The starting design is a 90-residue minibinder that rests its first two helices against helices and adjoining loops of its target, an Fe2OG dioxygenase domain-containing protein from Gammaproteobacteria.

Target sequence: MPPTSPTPTNPHPRLPPDHTGNPMNTQIAQITQSLAANGCAYITPSDALYDEQDWELMNQVLANSTLPWEKILIGDADEENDLYVARFMTDRDRPTVVNHALSELIIPRVCNDNVMSLFRKLMGDDAFYVRRMQVNRMKAGSFIGRHLDTDSNPDYQYSIVLQLGTYFSGGQFVVYDRDGNLRNDIKPEPRSVIISDCSYPHEVQQVTAGERVSLVFFVSRHADRNRRVY

Starting binder sequence: MEEYMLKLLKKFDEFPKEEKIGLLTASKNFVGYLAKLYGIDPSFAQEFGNTIDNALNAVKAGDKEKEKEYVEKVKKLLEEFVKRVAAKKQ

Folding the sequences together gives this model.
Amino acid sequence: MPPTSPTPTNPHPRLPPDHTGNPMNTQIAQITQSLAANGCAYITPSDALYDEQDWELMNQVLANSTLPWEKILIGDADEENDLYVARFMTDRDRPTVVNHALSELIIPRVCNDNVMSLFRKLMGDDAFYVRRMQVNRMKAGSFIGRHLDTDSNPDYQYSIVLQLGTYFSGGQFVVYDRDGNLRNDIKPEPRSVIISDCSYPHEVQQVTAGERVSLVFFVSRHADRNRRVY
Amino acid sequence: MEEYMLKLLKKFDEFPKEEKIGLLTASKNFVGYLAKLYGIDPSFAQEFGNTIDNALNAVKAGDKEKEKEYVEKVKKLLEEFVKRVAAKKQ
Repeated sequence: MPPTSPTPTNPHPRLPPDHTGNPMNTQIAQITQSLAANGCAYITPSDALYDEQDWELMNQVLANSTLPWEKILIGDADEENDLYVARFMTDRDRPTVVNHALSELIIPRVCNDNVMSLFRKLMGDDAFYVRRMQVNRMKAGSFIGRHLDTDSNPDYQYSIVLQLGTYFSGGQFVVYDRDGNLRNDIKPEPRSVIISDCSYPHEVQQVTAGERVSLVFFVSRHADRNRRVY
Repeated sequence: MEEYMLKLLKKFDEFPKEEKIGLLTASKNFVGYLAKLYGIDPSFAQEFGNTIDNALNAVKAGDKEKEKEYVEKVKKLLEEFVKRVAAKKQ
């Protein structure tokens, strides 16, 4: 039963994934190649960035909690949307932590040493900044229209999507090139991570059953530049 | 994490209503998870959850007297929880 194991010592037979996959350096090369080829990279469910306790904590706090949900019908890139958002860091004029009680709890856990080390390697220097962080809740019928993240802030380099909750239907993360050609079509699994290049248009297709709950944050090489002042 | 949650609850009065609701809700869910993980008596998690529910009702109703009463109980229960978790980690 791949979604859960009844015990930590359960040696249930399964075909193992190809764990000849290499140390973190090889994983970085694979992520980099996927970003270049497809505009995004998909990290299948694992304990590499967040262990089981991290994932379960995020689920209990973020997916199963009452949050200050805001209904969003038009996104920051003027795309049509239908989702709920709870914000932890906004970026209107400058990056600003909001929802302070829960943000003090979750930001250090989300931006842990493993995650920060990954981005230092992907971005090729010491300087990068987490600029925006929110939880997206998408009910049956919800969608995020095609958009380009750099239309809202031209300095955003990557968006990172942590897949919370349980399984759902629909809700594909779909990436296009600038000519509109399909580059990738991902059905995110619980506890997976999508890293998306902010320079590629993308959308989240309509959820048809269940709920798609994700934590999304954005990173940039620039601490406080914001398109909205342009 | 349970110690950090306690630090946040000690600052409870500093948060606006919506953040108070979020913090209380997250505390209930997180303590329930940790109690199961460390084998803490389920009756403790039930008492904690009931006390949180009373605090939530008081916050939503704007009842400051009951809010203060139940949040103090939540803090005391969480202090005991921190001790029980520490004992289980040994």

The binder's first helix lies against target Glu104 and Leu105, while its second runs from target Asn99 and Ala101 past Ser65 and along the helix bearing Val61, Gln60, Leu57 and Glu56. All structures and binding effects here are computed estimates that await experimental confirmation. Each trial makes one mutation in the incumbent, the best binder so far.

Trial 1 puts glycine in place of Thr25, a second-helix residue resting against target Ser65. Carrying this mutation, the binder is predicted to bind far better, and it becomes the incumbent. Gly25 only grazes target Thr66, and binder Met5 loses contact with target Leu105. Removing the side chain may relieve crowding against the target loop.

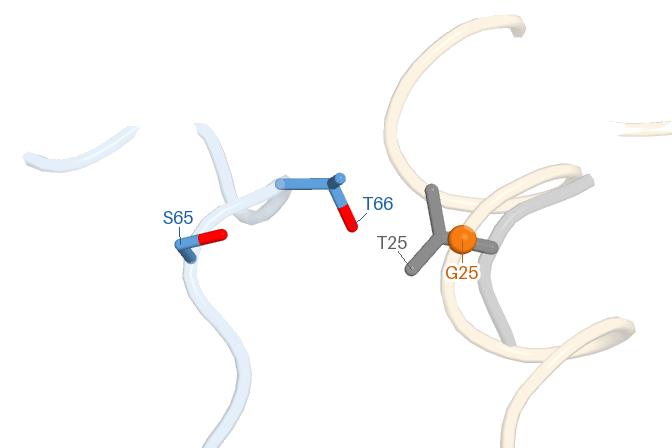
Glycine (orange) in place of Thr25 (gray), with target Ser65 and Thr66 (blue). Only one of the repeated predictions is pictured each time, with dashes for its possible hydrogen bonds; some don't hold up in repeat predictions, and the text doesn't count them.

Trial 2 puts serine in place of Tyr33, which lies against target Glu56 and Gln60 from the second helix. As a result, predicted affinity decreases, and tyrosine stays. Ser33 hydrogen-bonds to Glu56 and still touches Gln60, but probably cannot replace the broad surface of the ring.

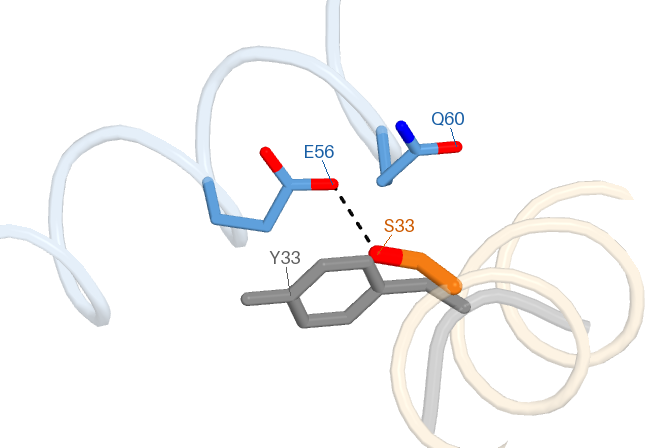
Serine in place of Tyr33, with target Glu56 and Gln60.

Trial 3 tests asparagine in place of the same Tyr33. With this mutation, modelled affinity falls steeply, and the incumbent stands. Asn33 also bonds to target Glu56 and touches Gln60, again suggesting that aromatic packing outweighs a hydrogen bond here. The contacts do not explain why asparagine fares worse than serine.

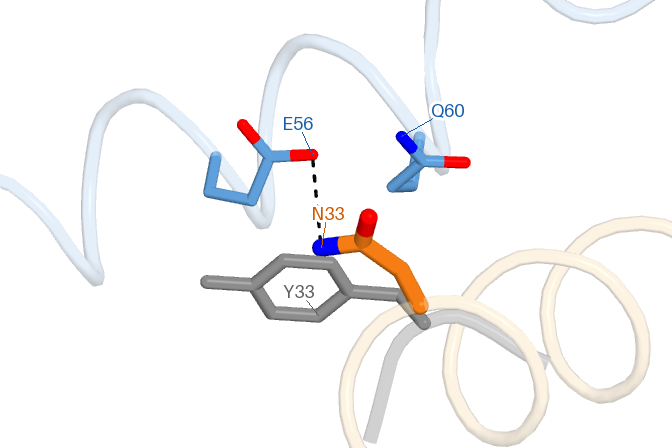
Asparagine in place of Tyr33, with target Glu56 and Gln60.

Trial 4 puts leucine in place of first-helix Tyr4, which in the incumbent touches target Glu104 and Leu105 and hydrogen-bonds to the glutamate's side chain and backbone. Carrying leucine, the binder is improved in predicted binding, and the mutation is kept. Leu4 retains only the Leu105 contact. A purely nonpolar pairing may suit this spot, since surface hydrogen bonds must compete with water.

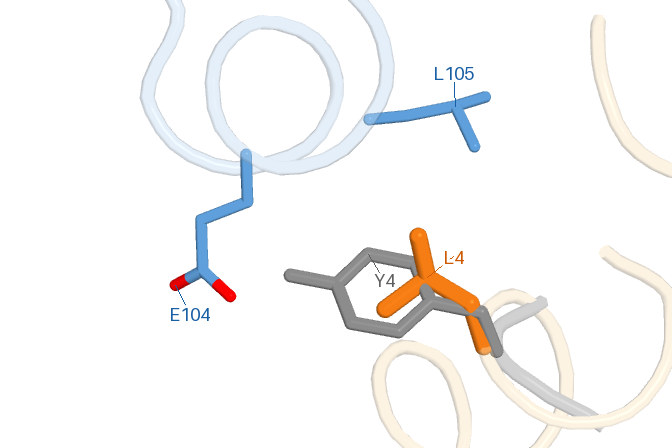
Leucine in place of Tyr4, with target Glu104 and Leu105.

Trial 5 puts tyrosine in place of second-helix Asn29, which sits against target Gln60 and hydrogen-bonds to its backbone. As a result, computed affinity decreases, and asparagine is retained. Tyr29 touches target Gln60 and Asn64, while binder Ile21 parts from target Thr66. The backbone hydrogen bond is gone, a likely cause of the decline.

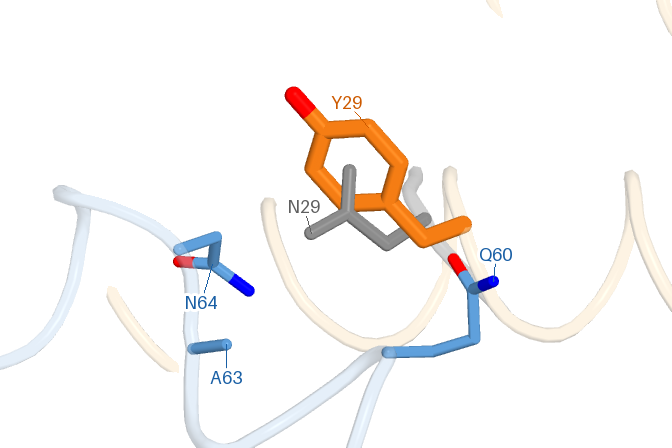
Tyrosine in place of Asn29, with target Gln60, Ala63 and Asn64.

Trial 6 puts alanine in place of Glu19, early in the second helix, which touches target Asn99 and hydrogen-bonds to the backbone of His100 and Ala101. With alanine, predicted affinity falls sharply, and the mutation is dropped. The variant cannot be placed reliably, so its contacts are unknown. The glutamate probably caps exposed amide groups at the start of the target helix, which a methyl group cannot do.

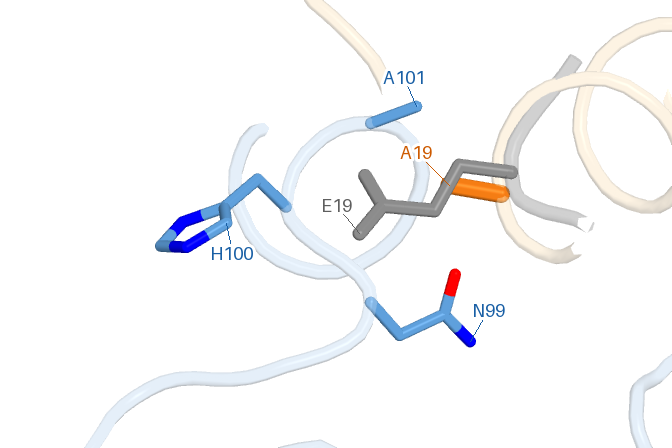
Alanine in place of Glu19, with target Asn99, His100 and Ala101.

Trial 7 tests aspartate in place of Asn29, the partner of target Gln60. Carrying aspartate, the binder is severely impaired in modelled binding, and the incumbent remains. Asp29 and the backbone of binder Gly25 both hydrogen-bond to target Asn64, but the bond and packing with Gln60 vanish. A carboxylate cannot donate a hydrogen bond to a backbone carbonyl, and its charge may add a penalty.

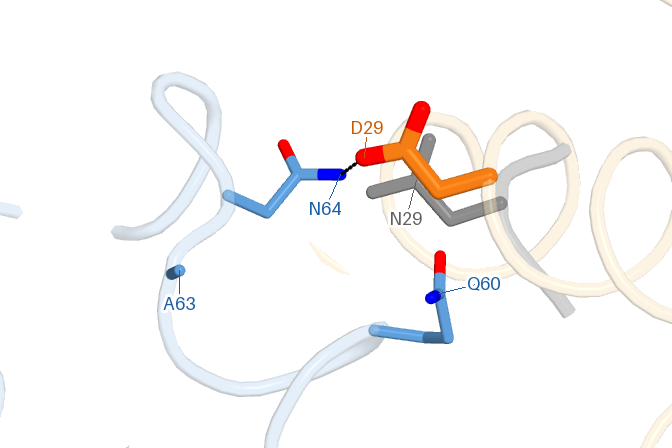
Aspartate in place of Asn29, with target Gln60, Ala63 and Asn64.

Trial 8 puts valine in place of Phe30, which meets target Leu57 from the second helix. As a result, expected affinity increases greatly, giving a new incumbent. Val30 still touches Leu57, and binder Met5 and Leu8 gain contact with target Leu105. The smaller hydrophobic side chain plausibly lets the first helix settle closer.

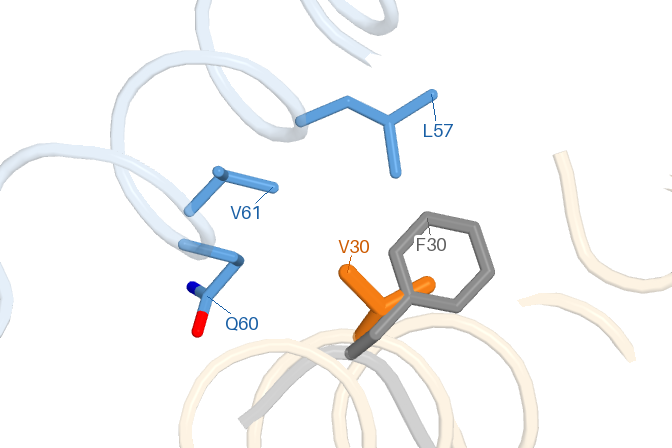
Valine in place of Phe30, with target Leu57, Gln60 and Val61.

Trial 9 puts glutamine in place of second-helix Glu18, which just brushes target Pro68. With glutamine, predicted affinity stays about where it was, as does the incumbent. Gln18 rests more fully on the proline, but neither that contact nor the lost charge seems to matter much.

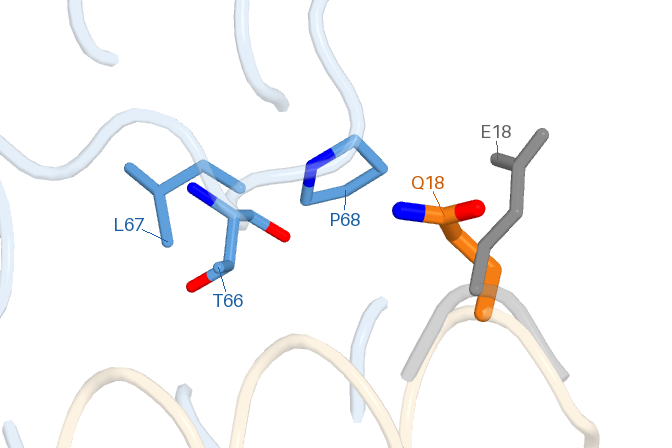
Glutamine in place of Glu18, with target Thr66, Leu67 and Pro68.

Trial 10 puts threonine in place of Asn29, still bonded to the backbone of target Gln60. Carrying threonine, the binder is essentially unchanged in computed binding, so asparagine stays. Thr29 preserves both the bond and the packing, and adds a hydrogen bond to target Asn64. Keeping the Gln60 bond, which tyrosine and aspartate lose, probably explains the tolerance.

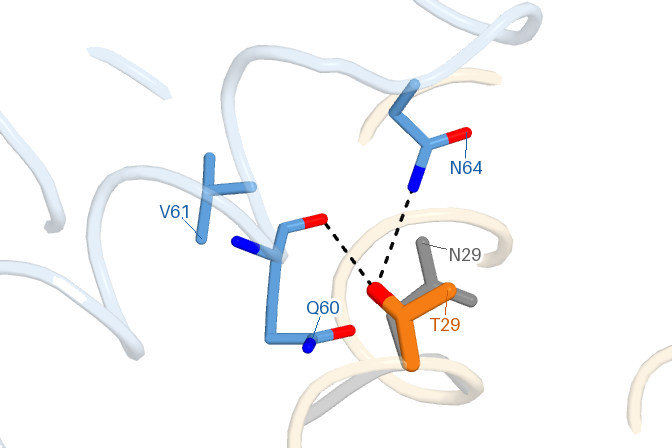
Threonine in place of Asn29, with target Gln60, Val61 and Asn64.

Trial 11 puts serine in place of second-helix Gly22, which lightly touches target Thr66 and Leu102. Modelled affinity holds, and the mutation is not carried forward. Ser22 fits against target Leu67 and Leu102, where a polar hydroxyl presumably gains little from nonpolar neighbours.

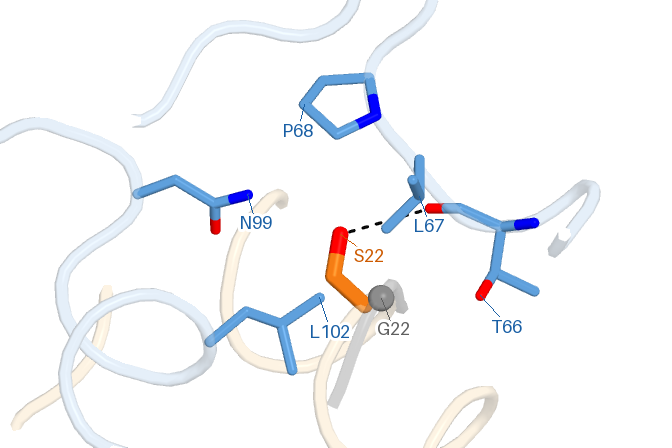
Serine in place of Gly22, with target Thr66, Leu67, Pro68, Asn99 and Leu102.

Trial 12 puts isoleucine in place of Ala26, which faces target Val61 from the second helix. With isoleucine, predicted affinity stays roughly level, and alanine is kept. Ile26 reaches target Leu67 and Leu105 as well as Val61, and binder Glu19 gains packing against target Ala101. However, binder Lys11 loses its salt bridge to target Glu104, and binder Leu23 leaves Ala101, so gains and losses may cancel.

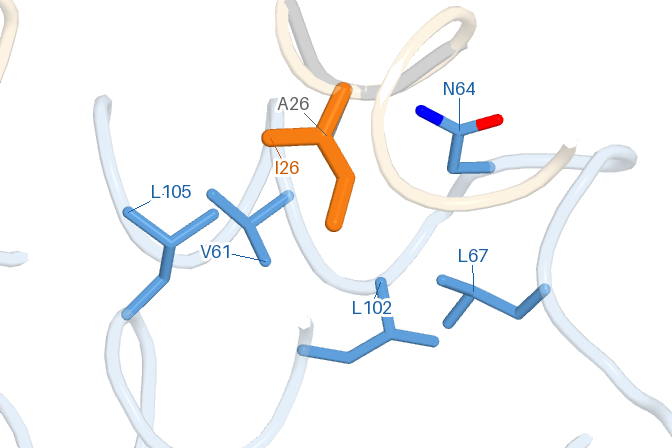
Isoleucine in place of Ala26, with target Val61, Asn64, Leu67, Leu102 and Leu105.

Trial 13 puts arginine in place of second-helix Ile21, which leans on target Thr66. Carrying arginine, the binder is expected to bind about as well as the incumbent, which is retained. A hydrogen bond from the Arg21 backbone to Thr66 replaces the packing, apparently an even exchange.

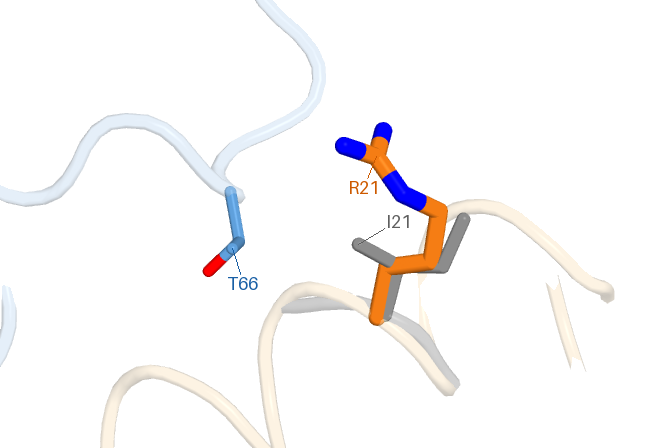
Arginine in place of Ile21, with target Thr66.

Trial 14 tests aspartate in place of Glu18, at the fringe of target Pro68. Computed affinity holds, and glutamate stays. Asp18 likewise only skims the proline, consistent with a peripheral position.

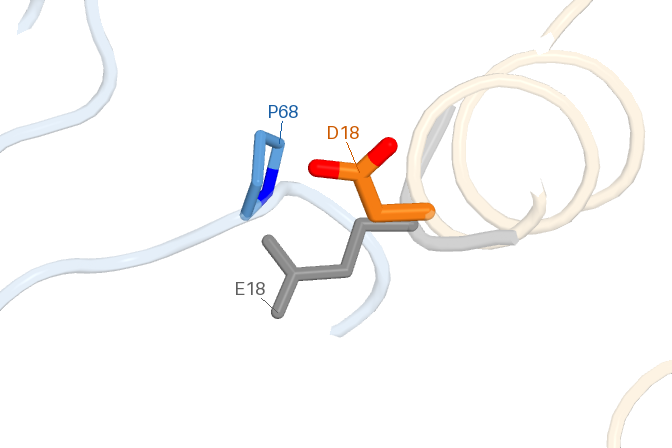
Aspartate in place of Glu18, with target Pro68.

Trial 15 puts histidine in place of Ile21, against target Thr66. With histidine, predicted affinity stays much as it was, and the incumbent stands. Like arginine, His21 bonds to Thr66 through its backbone, suggesting that side-chain identity matters little here.

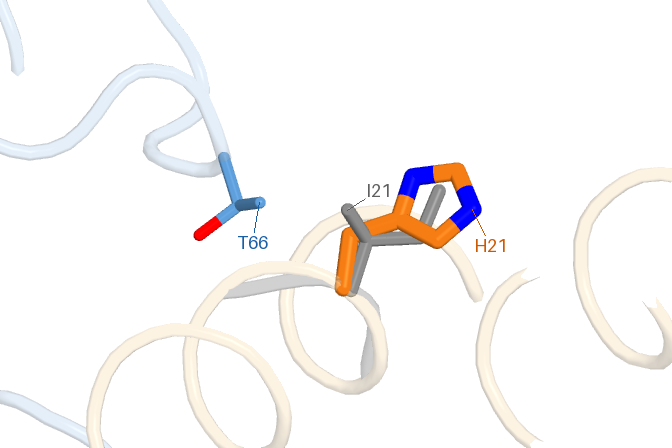
Histidine in place of Ile21, with target Thr66.

The best design overall carries Leu4, Gly25 and Val30 and is predicted to bind far better than the start. Its interface is modelled with confidence and includes a hydrogen bond from the Gly25 backbone to target Asn64.

Final binder sequence: MEELMLKLLKKFDEFPKEEKIGLLGASKNVVGYLAKLYGIDPSFAQEFGNTIDNALNAVKAGDKEKEKEYVEKVKKLLEEFVKRVAAKKQ

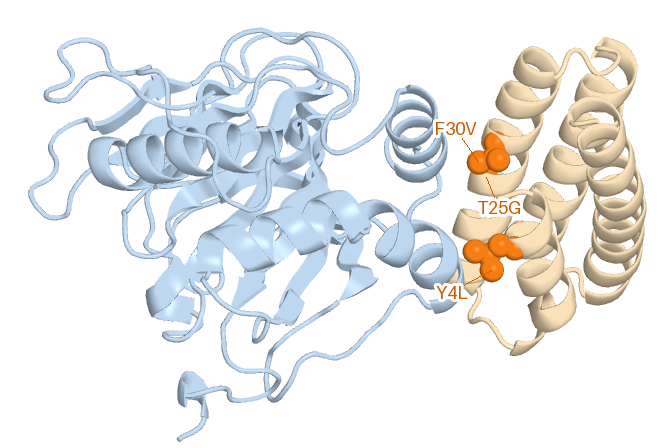
The final complex, with the target pale blue, the binder pale orange and side chains that differ from the start as orange spheres.

The predictions favor a binder with compact residues at three positions: glycine at 25 beside the target's Asn64 loop, valine at 30 against target Leu57, and leucine at 4 against target Leu105. They also favor glutamate at 19 for the backbone of target His100 and Ala101, a small hydrogen-bond donor at 29 for the backbone of target Gln60, and tyrosine at 33 across target Glu56 and Gln60. Binder positions 18, 21, 22 and 26 tolerate the mutations tried, without clear benefit from added contacts. The predictions argue against threonine at 25, aromatic bulk at 4, 29 or 30, aspartate at 29, alanine at 19, and small polar residues at 33.